# Changing a nanobody against a bacterial M15B peptidase domain

The target, a bacterial peptidase M15B domain-containing protein: MAADLKPLVPEFRKKVEALIANCAKRGIEMRPNEALRDPWRQARLWRQSSAIQEIAVAVEKLQSEGAPYLAGILTAVGPQHGPHVTNSLPGFSWHQWGEACDCFWVVDGHAEWSTTKKINGQNGYQVYAAEAGQLGLDAGGLWSKFKDWPHVQFQTAASPRKLFSVAQIDAKMKERWGTTPPKD

The starting binder, a 125-residue nanobody: DVQLVESGGGLVQPGGSLRLSCAASGRTFEDYAYGWFRQAPGKEREFVVAINPDGSTRDAVSLEGRFTISRDNAKNTVYLQINSLRPEDTAVYYCASGAMYSPSDLTFYPGAVYWGQGTLVTVSS

Modelled complex:
């Protein structure tokens, strides 16, 4: 099922909706895989396979750098099990800010992951990246070194840390997300 | 059913080089991303390097470019070239595969992620 775009920053949401529609006009179905990701979910993903000592070090580092809110989230989510799926701490991905969205290409009702296969003369990720660029979005498929074809973001900065201190990130995440985790 | 089999580990001297191989089966090789991770004794598994289907690569900055991933689509094999080996590179090295690798999040996009059983590299004088 497609991810919900409603929680995205309004100007970014409008551009993502236009992007999907523009792709559809070219016969390319792009479906949101992930848009907004709350910091508790980010923390759970980060803690999968993390050792207790590694978690304690990350908590202490966040506290010492002025991020007690995010440190508290990392502690509160408790032990997790599963494969390691992310190195990003909670709050440090544009997905927690409502300023990133990942879409995948759908062919015959199934996700298609090829960035080079042509169907009706087109590759969906190549169309998607070009259309995103025309809308003024930073499209991961157009990055010069490390392409991230499903990813589009509102800011050209690679991460929130490029624009904000750790303490500023903590404050903004507390303001946006409060103390109650969203229901999964 | 996807299988990943690493090989090429062993004992090497500091300053040496080693090439690890990851043979993949059970899927269309060129359509997927591959990565190398490692786990040193008493430490968490960490990202080393990944390659997407389009050939773009991402490596861990802390490894100072000493680790290079490549792929041979004709042999369904992914390689890890390790140069200027140091004792702290001693670890079990794991091959992994997923639908696509995200350099933004240093992880695979959702979908089945498969892991090999690992190959041990020991760097000792």
């Amino acid at each position: 099922m497609a991810a919900d775009l409603k929680p995205l920053v309004p100007e970014f949401r409008k551009k993502v909706e236009a992007l999907i529609a523009n792709c559809a006009k070219r016969g390319i179905e792009m479906r949101p895989n992930e848009a907004l990701r709350d910091p508790w979910r980010q923390a759970r993903l980060w803690r999968q396979s993390s050792a207790i000592q590694e978690i304690a070090v990350a908590v202490e580092k966040l506290q010492s750098e002025g991020a007690p809110y995010l440190a508290g989230i990392l502690t509160a989510v408790g032990p997790q099990h599963g494969p390691h799926v992310t190195n990003s701490l909670p709050g440090f991905s544009w997905h927690q800010w409502g300023e990133a969205c990942d879409c995948f290409w759908v062919v015959d009702g199934h996700a298609e992951w090829s960035t080079t296969k042509k169907i009706n003369g087109q590759n969906g990720y190549q169309v998607y990246a070009a259309e995103a660029g025309q809308l003024g979005l930073d499209a991961g498929g157009l990055w010069s070194k490390f392409k991230d074809w499903p990813h589009v973001q509102f800011q050209t900065a690679a991460s929130p840390r490029k624009l904000f201190s750790v303490a500023q990130i903590d404050a903004k995440m507390k303001e946006r997300w409060g103390t109650t985790p969203p229901k999964d | 059913d996807v299988q990943l089999v690493e090989s090429g580990g062993g004992l090497v001297q500091p300053g040496g080089s080693l090439r690890l191989s990851c043979a993949a089966s059970g899927r269309t090789f060129e359509d997927y991303a591959y990565g190398w991770f490692r786990q040193a004794p008493g430490k968490e598994r960490e990202f080393v390097v990944a390659i997407n289907p389009d050939g773009s690569t991402r490596d861990a900055v802390s490894l100072e470019g000493r680790f290079t991933i490549s792929r041979d689509n004709a042999k369904n094999t992914v390689y890890l070239q390790i140069n200027s080996l140091r004792p702290e590179d001693t670890a079990v090295y794991y091959c992994a595969s997923g639908a696509m690798y995200s350099p933004s999040d240093l992880t695979f996009y959702p979908g089945a992620v498969y892991w090999g059983q690992g190959t041990l590299v020991t760097v000792s004088s």

Residues are numbered sequentially along each chain, without an antibody numbering scheme. None of these binders has been made or assayed, so every structure and outcome is computed.

The site consists mostly of target loops, with aromatic residues (Trp113, Phe146, Trp149) close to acidic ones (Asp102, Asp148). The starting binder reaches it through two loops, CDR2 and CDR3. Each round alters the template, meaning the best design so far, and is compared with it.

## Round 1

Q: What happens with Ser56→Gln + Thr57→Gln + Leu106→Ile + Tyr109→Leu?

A: Predicted affinity is lower, and the template stays. In CDR2, Ser56 and Thr57 only graze the target around Lys145. In CDR3, Leu106 rests on target Asn87, while Tyr109 hydrogen-bonds to target Asp102 and Asp148 and lies against target Trp113 and Pro150. The variant has no reliable placement. Losing the tyrosine is a plausible cause, but this round cannot separate the changes.

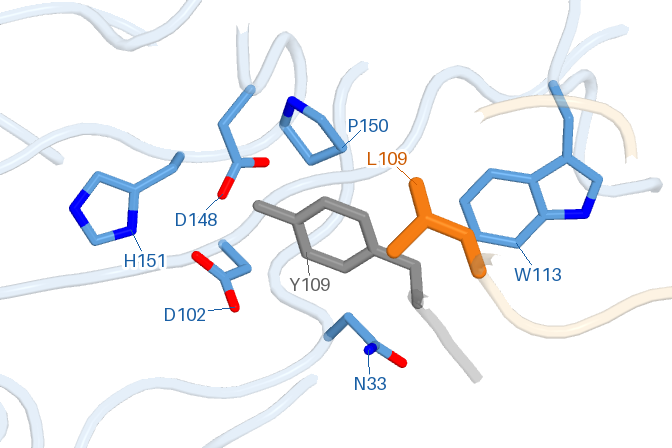
Tyr109→Leu near target Asp102, Trp113, Asp148 and Pro150, with the old side chain gray, the new one orange and target residues blue. The close-ups each come from a single predicted structure, whose polar contacts are dashed; a bond that most other predictions lack is treated as absent in the text.

## Round 2

Q: How does Pro103→Asp in CDR3 fare?

A: It is expected to hurt and is dropped. The proline sits against target Phe146, Lys147 and Asp148, whereas the aspartate variant cannot be positioned with confidence. A carboxylate may be poorly suited to this spot between an aromatic ring and another acid.

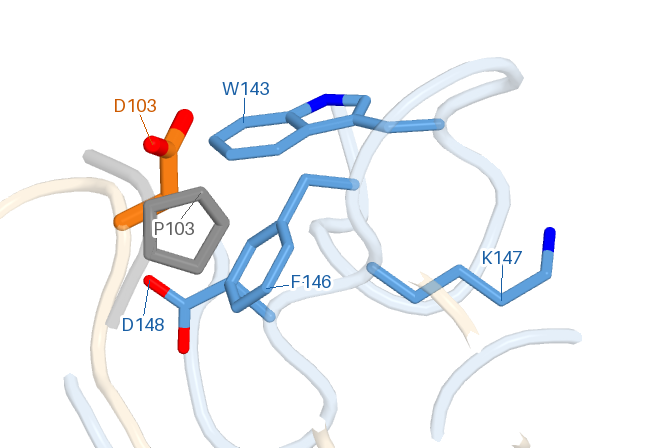
Pro103→Asp beside target Trp143, Phe146, Lys147 and Asp148.

## Round 3

Q: What about Thr57→Ser + Arg58→Tyr + Ser102→Glu + Leu106→Arg?

A: This set comes out behind in the prediction, leaving the template unchanged. Originally, binder Arg58 leans on target Phe146, binder Ser102 hydrogen-bonds to target Asp148, and binder Leu106 meets target Asn87. The variant's binding mode is uncertain. Glutamate could repel Asp148 where serine bonds to it, though any of the changes may contribute.

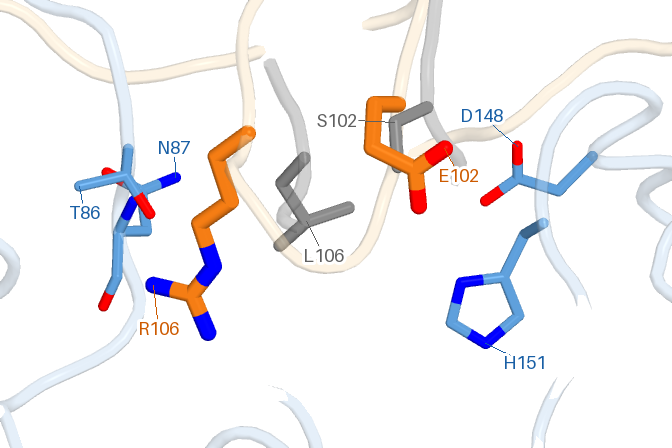
Leu106→Arg + Ser102→Glu near target Thr86, Asn87, Asp148 and His151, with the variant laid onto the earlier design's pose.

## Round 4

Q: What follows from Tyr101→Phe, which removes a hydroxyl in CDR3?

A: Predicted affinity is much higher, and this becomes the template. The tyrosine has no lasting contact with the target, but the phenylalanine packs against target Phe146, as binder Ser56 now does too. Hydrogen bonds disappear between binder Asp54 and target Trp149, and from binder Ser102 and Ser104 to target Asp148. The likely lesson is that a nonpolar ring settles more readily against Phe146, and that this outweighs the lost bonds.

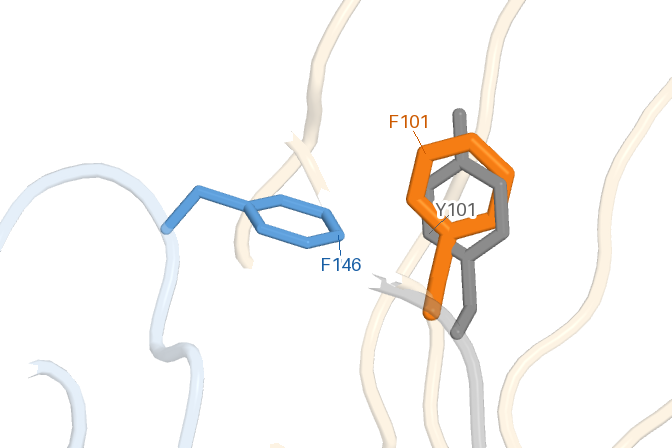
Tyr101→Phe next to target Phe146.

## Round 5

Q: What does Tyr109→Leu do by itself?

A: It falls far behind in the prediction and is discarded. In the template, Tyr109 packs against target Trp113, Asp148 and Pro150 and hydrogen-bonds to Asp148. With leucine, no dependable complex emerges. Leucine is hydrophobic but offers neither a flat ring nor a hydroxyl, so one or both probably matter here.

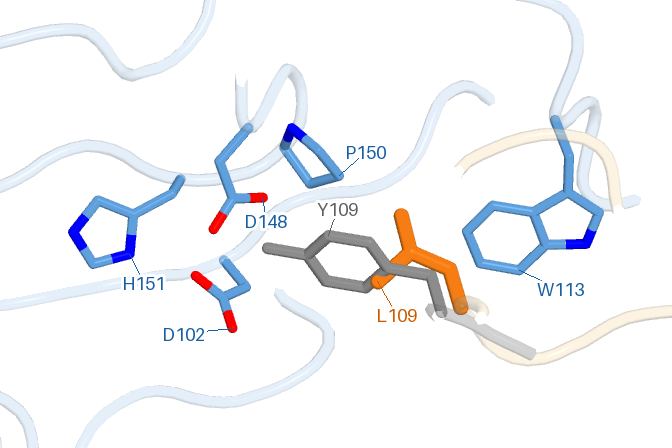
Tyr109→Leu among target Asp102, Trp113, Asp148, Pro150 and His151.

## Round 6

Q: Where does Phe101→Tyr + Pro103→Ser + Pro110→Asp + Val113→Asp, all in CDR3, lead?

A: To much lower predicted affinity, so the template holds. Beforehand, binder Phe101 and Pro103 both press on target Phe146, binder Pro110 brushes target Trp113, and binder Val113 has no stable partner. Afterward, the placement is unreliable. Undoing round 4 probably costs something, but the other changes are not tested separately.

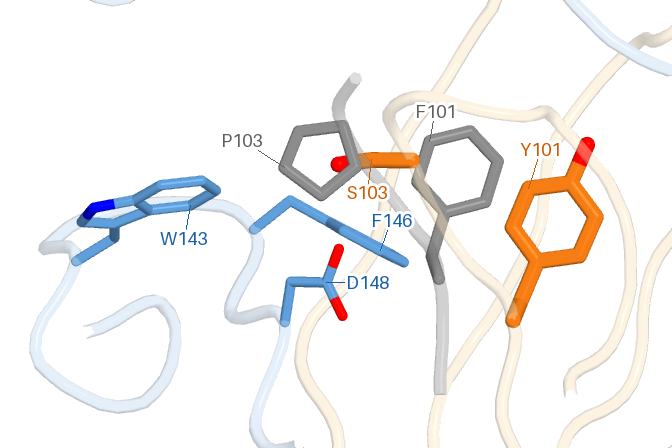
Pro103→Ser + Phe101→Tyr near target Trp143, Phe146 and Asp148.

## Round 7

Q: How does the binder respond to Leu106→Asn?

A: Predicted affinity is about the same, and leucine is retained. Leucine packs against target Asn87, while asparagine hardly reaches it. That side-chain contact seems to contribute little in this template.

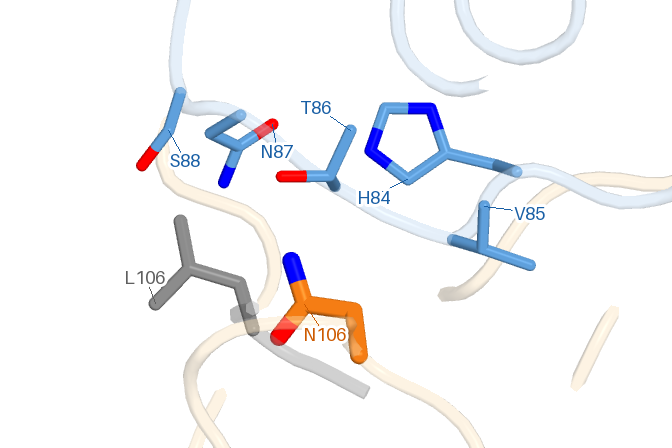
Leu106→Asn along the target loop from His84 to Ser88.

## Round 8

Q: What is the effect of Ser56→Thr + Ser102→Phe + Leu106→His + Pro110→Trp?

A: The combination is expected to hurt badly and is set aside. In the template, binder Ser56 and Leu106 rest on target Phe146 and Asn87, respectively, while binder Ser102 and Pro110 lightly touch target Asp148 and Trp113. No trustworthy arrangement is found for the variant. The added rings may crowd the interface or reshape CDR3, but none can be singled out.

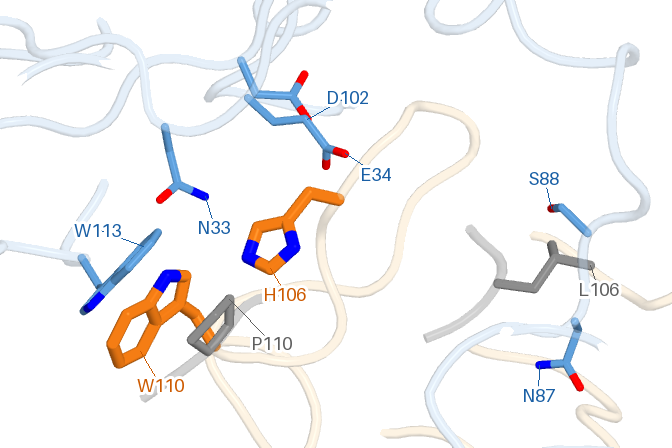
Leu106→His + Pro110→Trp near target Asn33, Glu34, Asn87 and Trp113, with the variant laid onto the earlier design's pose.

## Round 9

Q: And Tyr109→Ser, which puts the hydroxyl on a short side chain?

A: Predicted affinity drops steeply, and tyrosine stays. As with leucine, the variant has no convincing position on the target. Serine is presumably too short to cover target Trp113 and Pro150 or reach target Asp148. Together, rounds 5 and 9 suggest that neither hydrophobic bulk nor a hydroxyl alone replaces this tyrosine.

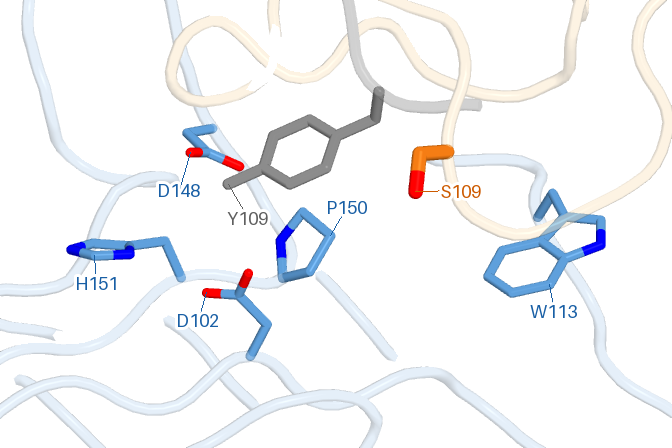
Tyr109→Ser among target Asp102, Trp113, Asp148, Pro150 and His151.

## Round 10

Q: What comes of Ser104→Asp in CDR3?

A: It comes out ahead in the prediction and joins Phe101 in the template. Both serine and aspartate hydrogen-bond through their backbone to target Ser88. The aspartate also brings a negative charge near target Asp148, which would ordinarily be unfavorable. These contacts do not explain the gain.

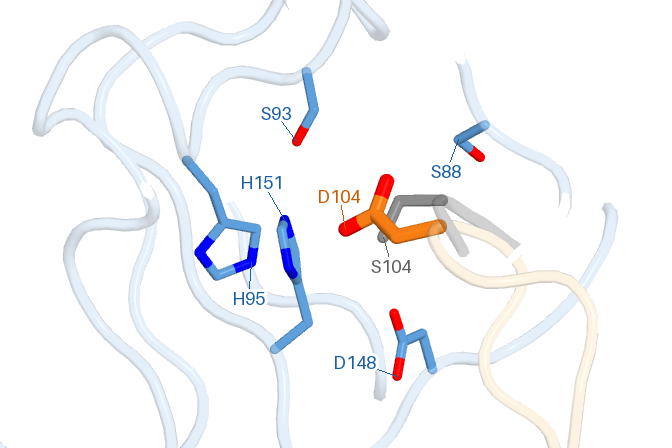
Ser104→Asp near target Ser88, Ser93, His95, Asp148 and His151.

## Round 11

Q: What does Asn52→Gln, a longer amide in CDR2, do?

A: It is expected to hurt, so it is not kept here. Either amide packs against target Phe146 and hydrogen-bonds to the backbone of target Lys147. Binder Met100 even gains a contact with target Trp149. Nothing in the contacts accounts for the decline.

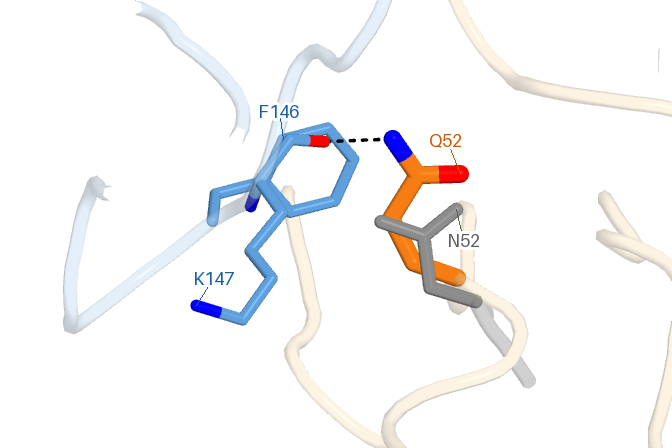
Asn52→Gln beside target Phe146 and Lys147.

## Round 12

Q: How much difference does Ala99→Gly in CDR3 make?

A: Predicted affinity is far lower, and the template keeps alanine. Its methyl group sits on target Trp113, which glycine scarcely touches, and the binder shifts. Binder Asp31 gains a contact with target Ser114 and a salt bridge to target Lys117, and binder Glu44 bonds to target His81. However, binder Asn52, Asp104 and Asp105 lose hydrogen bonds to target Lys147, Ser88 and Asn87, respectively. With these particular neighbors, the methyl may help hold the binder in register.

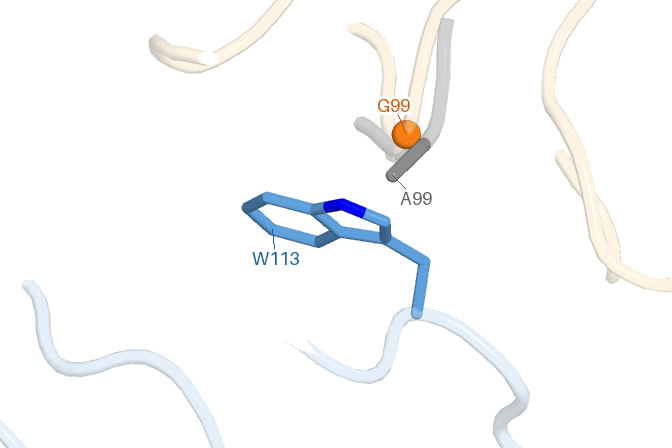
Ala99→Gly at target Trp113, with the old binder laid onto the new pose.

## Round 13

Q: How does Gly111→Phe in CDR3 turn out?

A: It comes out behind in the prediction and is not adopted. Glycine skims target Trp113, but the phenylalanine finds no steady partner. Binder Asp105 loses its hold on target Thr86 and Asn87 and moves near the like-charged target Glu34. New contacts from binder Met100 to target Trp149 and from the binder Asp104 backbone to target Thr86 apparently do not compensate. The ring may rearrange the loop without adding packing of its own.

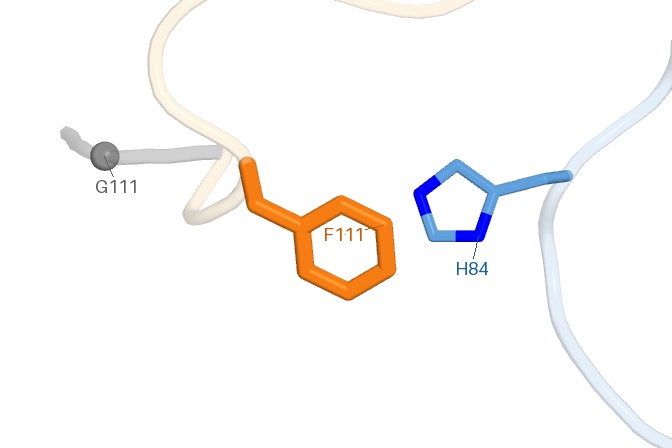
Gly111→Phe with target His84, the old binder laid onto the new pose.

## Round 14

Q: What results from Asn52→Asp + Leu106→Asp + Thr107→Ser + Gly111→Ala?

A: Predicted affinity is lower, so the template stands. Binder Asp52 stays on target Phe146 but loses the bond to the target Lys147 backbone, perhaps because it lacks the amide's hydrogen donor. Binder Asp106 hydrogen-bonds to target Asn87 without leucine's packing, binder Ser107 gives up threonine's contact with target Val85, and binder Asp105 loses its backbone bond to Asn87. There are gains, including binder Ala111 against target Trp113 and a salt bridge from binder Asp54 to target Lys147. The net loss cannot be assigned to one change.

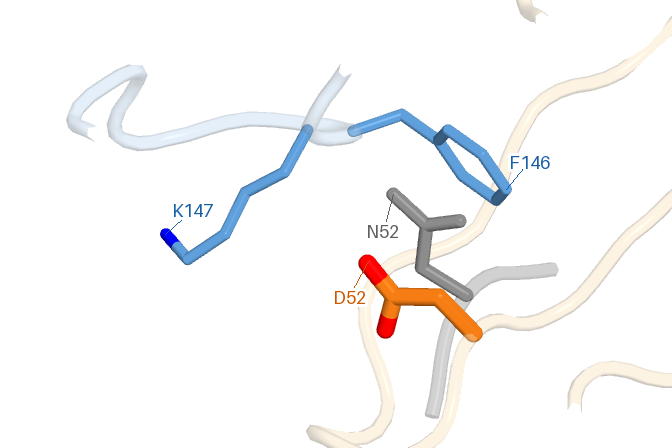
Asn52→Asp beside target Phe146 and Lys147.

## Round 15

Q: What happens with Asn52→Gln + Pro53→Asn + Ala99→Gly + Pro103→Ser?

A: Together they are expected to help, and all four enter the template. Binder Gln52 preserves the contacts with target Phe146 and Lys147, and Gly99 again only grazes target Trp113. Binder Asn53 hydrogen-bonds to the Trp113 backbone, where proline had no steady contact. Binder Ser103 keeps proline's packing on target Phe146 and Asp148, adds target Trp143, and bonds to Asp148 through both backbone and side chain, which proline cannot do.

Elsewhere, binder Asp31 bonds to target Ser114, though it nears target Glu112, while binder Asp104 and Asp105 release target Ser88 and Thr86. Gln52 and Gly99 each lower predicted affinity alone, and Ser103 belongs to the losing set in round 6. The new hydrogen bonds may explain the gain, but the credit belongs to the combination.

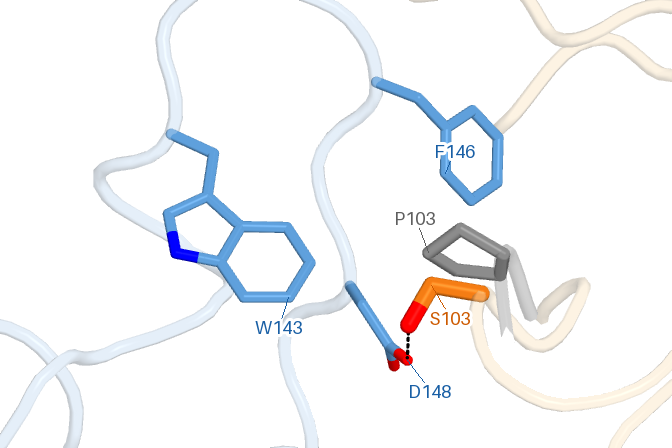
Pro103→Ser against target Trp143, Phe146 and Asp148.

## Round 16

Q: What does the charge reversal Asp105→Lys in CDR3 bring?

A: Lower predicted affinity, so aspartate remains. Binder Asp105 forms a salt bridge with target Arg37. Lysine pairs with target Glu34 instead, but lies near the positive Arg37. Binder Asp104 takes up Arg37, bonds to target Ser93 and moves away from target Asp102, losing its bond to target His95. Repulsion from Arg37 and this rearrangement plausibly outweigh the new pairings.

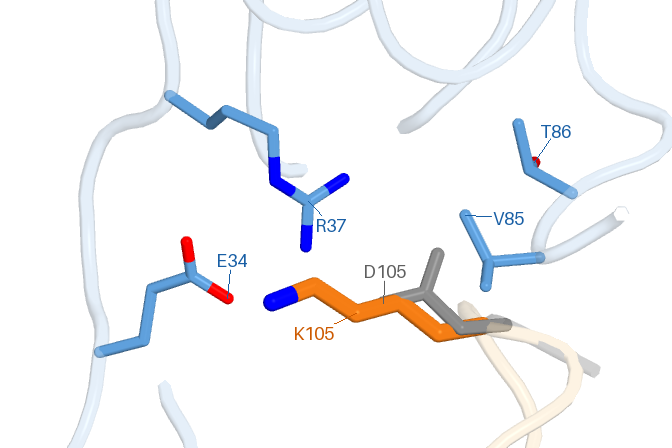
Asp105→Lys near target Glu34, Arg37, Val85 and Thr86.

## The best design

The round 15 template is best overall, carrying Asn52→Gln + Pro53→Asn + Ala99→Gly + Tyr101→Phe + Pro103→Ser + Ser104→Asp. Its predicted affinity is far higher than the starting binder's, and its interface is modelled with confidence.

Its sequence: DVQLVESGGGLVQPGGSLRLSCAASGRTFEDYAYGWFRQAPGKEREFVVAIQNDGSTRDAVSLEGRFTISRDNAKNTVYLQINSLRPEDTAVYYCASGGMFSSDDLTFYPGAVYWGQGTLVTVSS

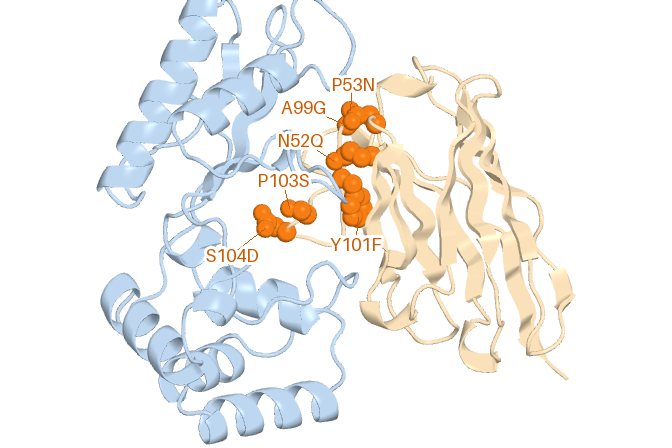
The whole final complex, with the target pale blue, the binder pale orange and side chains that differ from the start as orange spheres.

## What this target wants

The predictions favor a CDR3 that covers the target's aromatic surfaces. Binder position 101 prefers phenylalanine against target Phe146, which binder Gln52, Ser56 and Arg58 also surround. Position 109 calls for tyrosine, whose ring meets target Trp113 and Pro150 while its hydroxyl can bond to target Asp102 and Asp148. Binder Met100, never varied, lies against target Trp113, Tyr125, Trp149 and Pro150.

Charge preferences are local. Aspartate is favored at binder position 104, where it ultimately bonds to target His95 and His151, and at 105, opposite target Arg37. Neutral amides at binder 52 and 53 reach the target backbone, and serine at 103 bonds to target Asp148, but Gln52, Asn53, Gly99 and Ser103 are supported only as a group. Position 106 tolerates asparagine in place of leucine.

The predictions argue against leucine or serine at binder 109, aspartate at 103, lysine at 105, phenylalanine at 111, and glutamine at 52 or glycine at 99 introduced alone.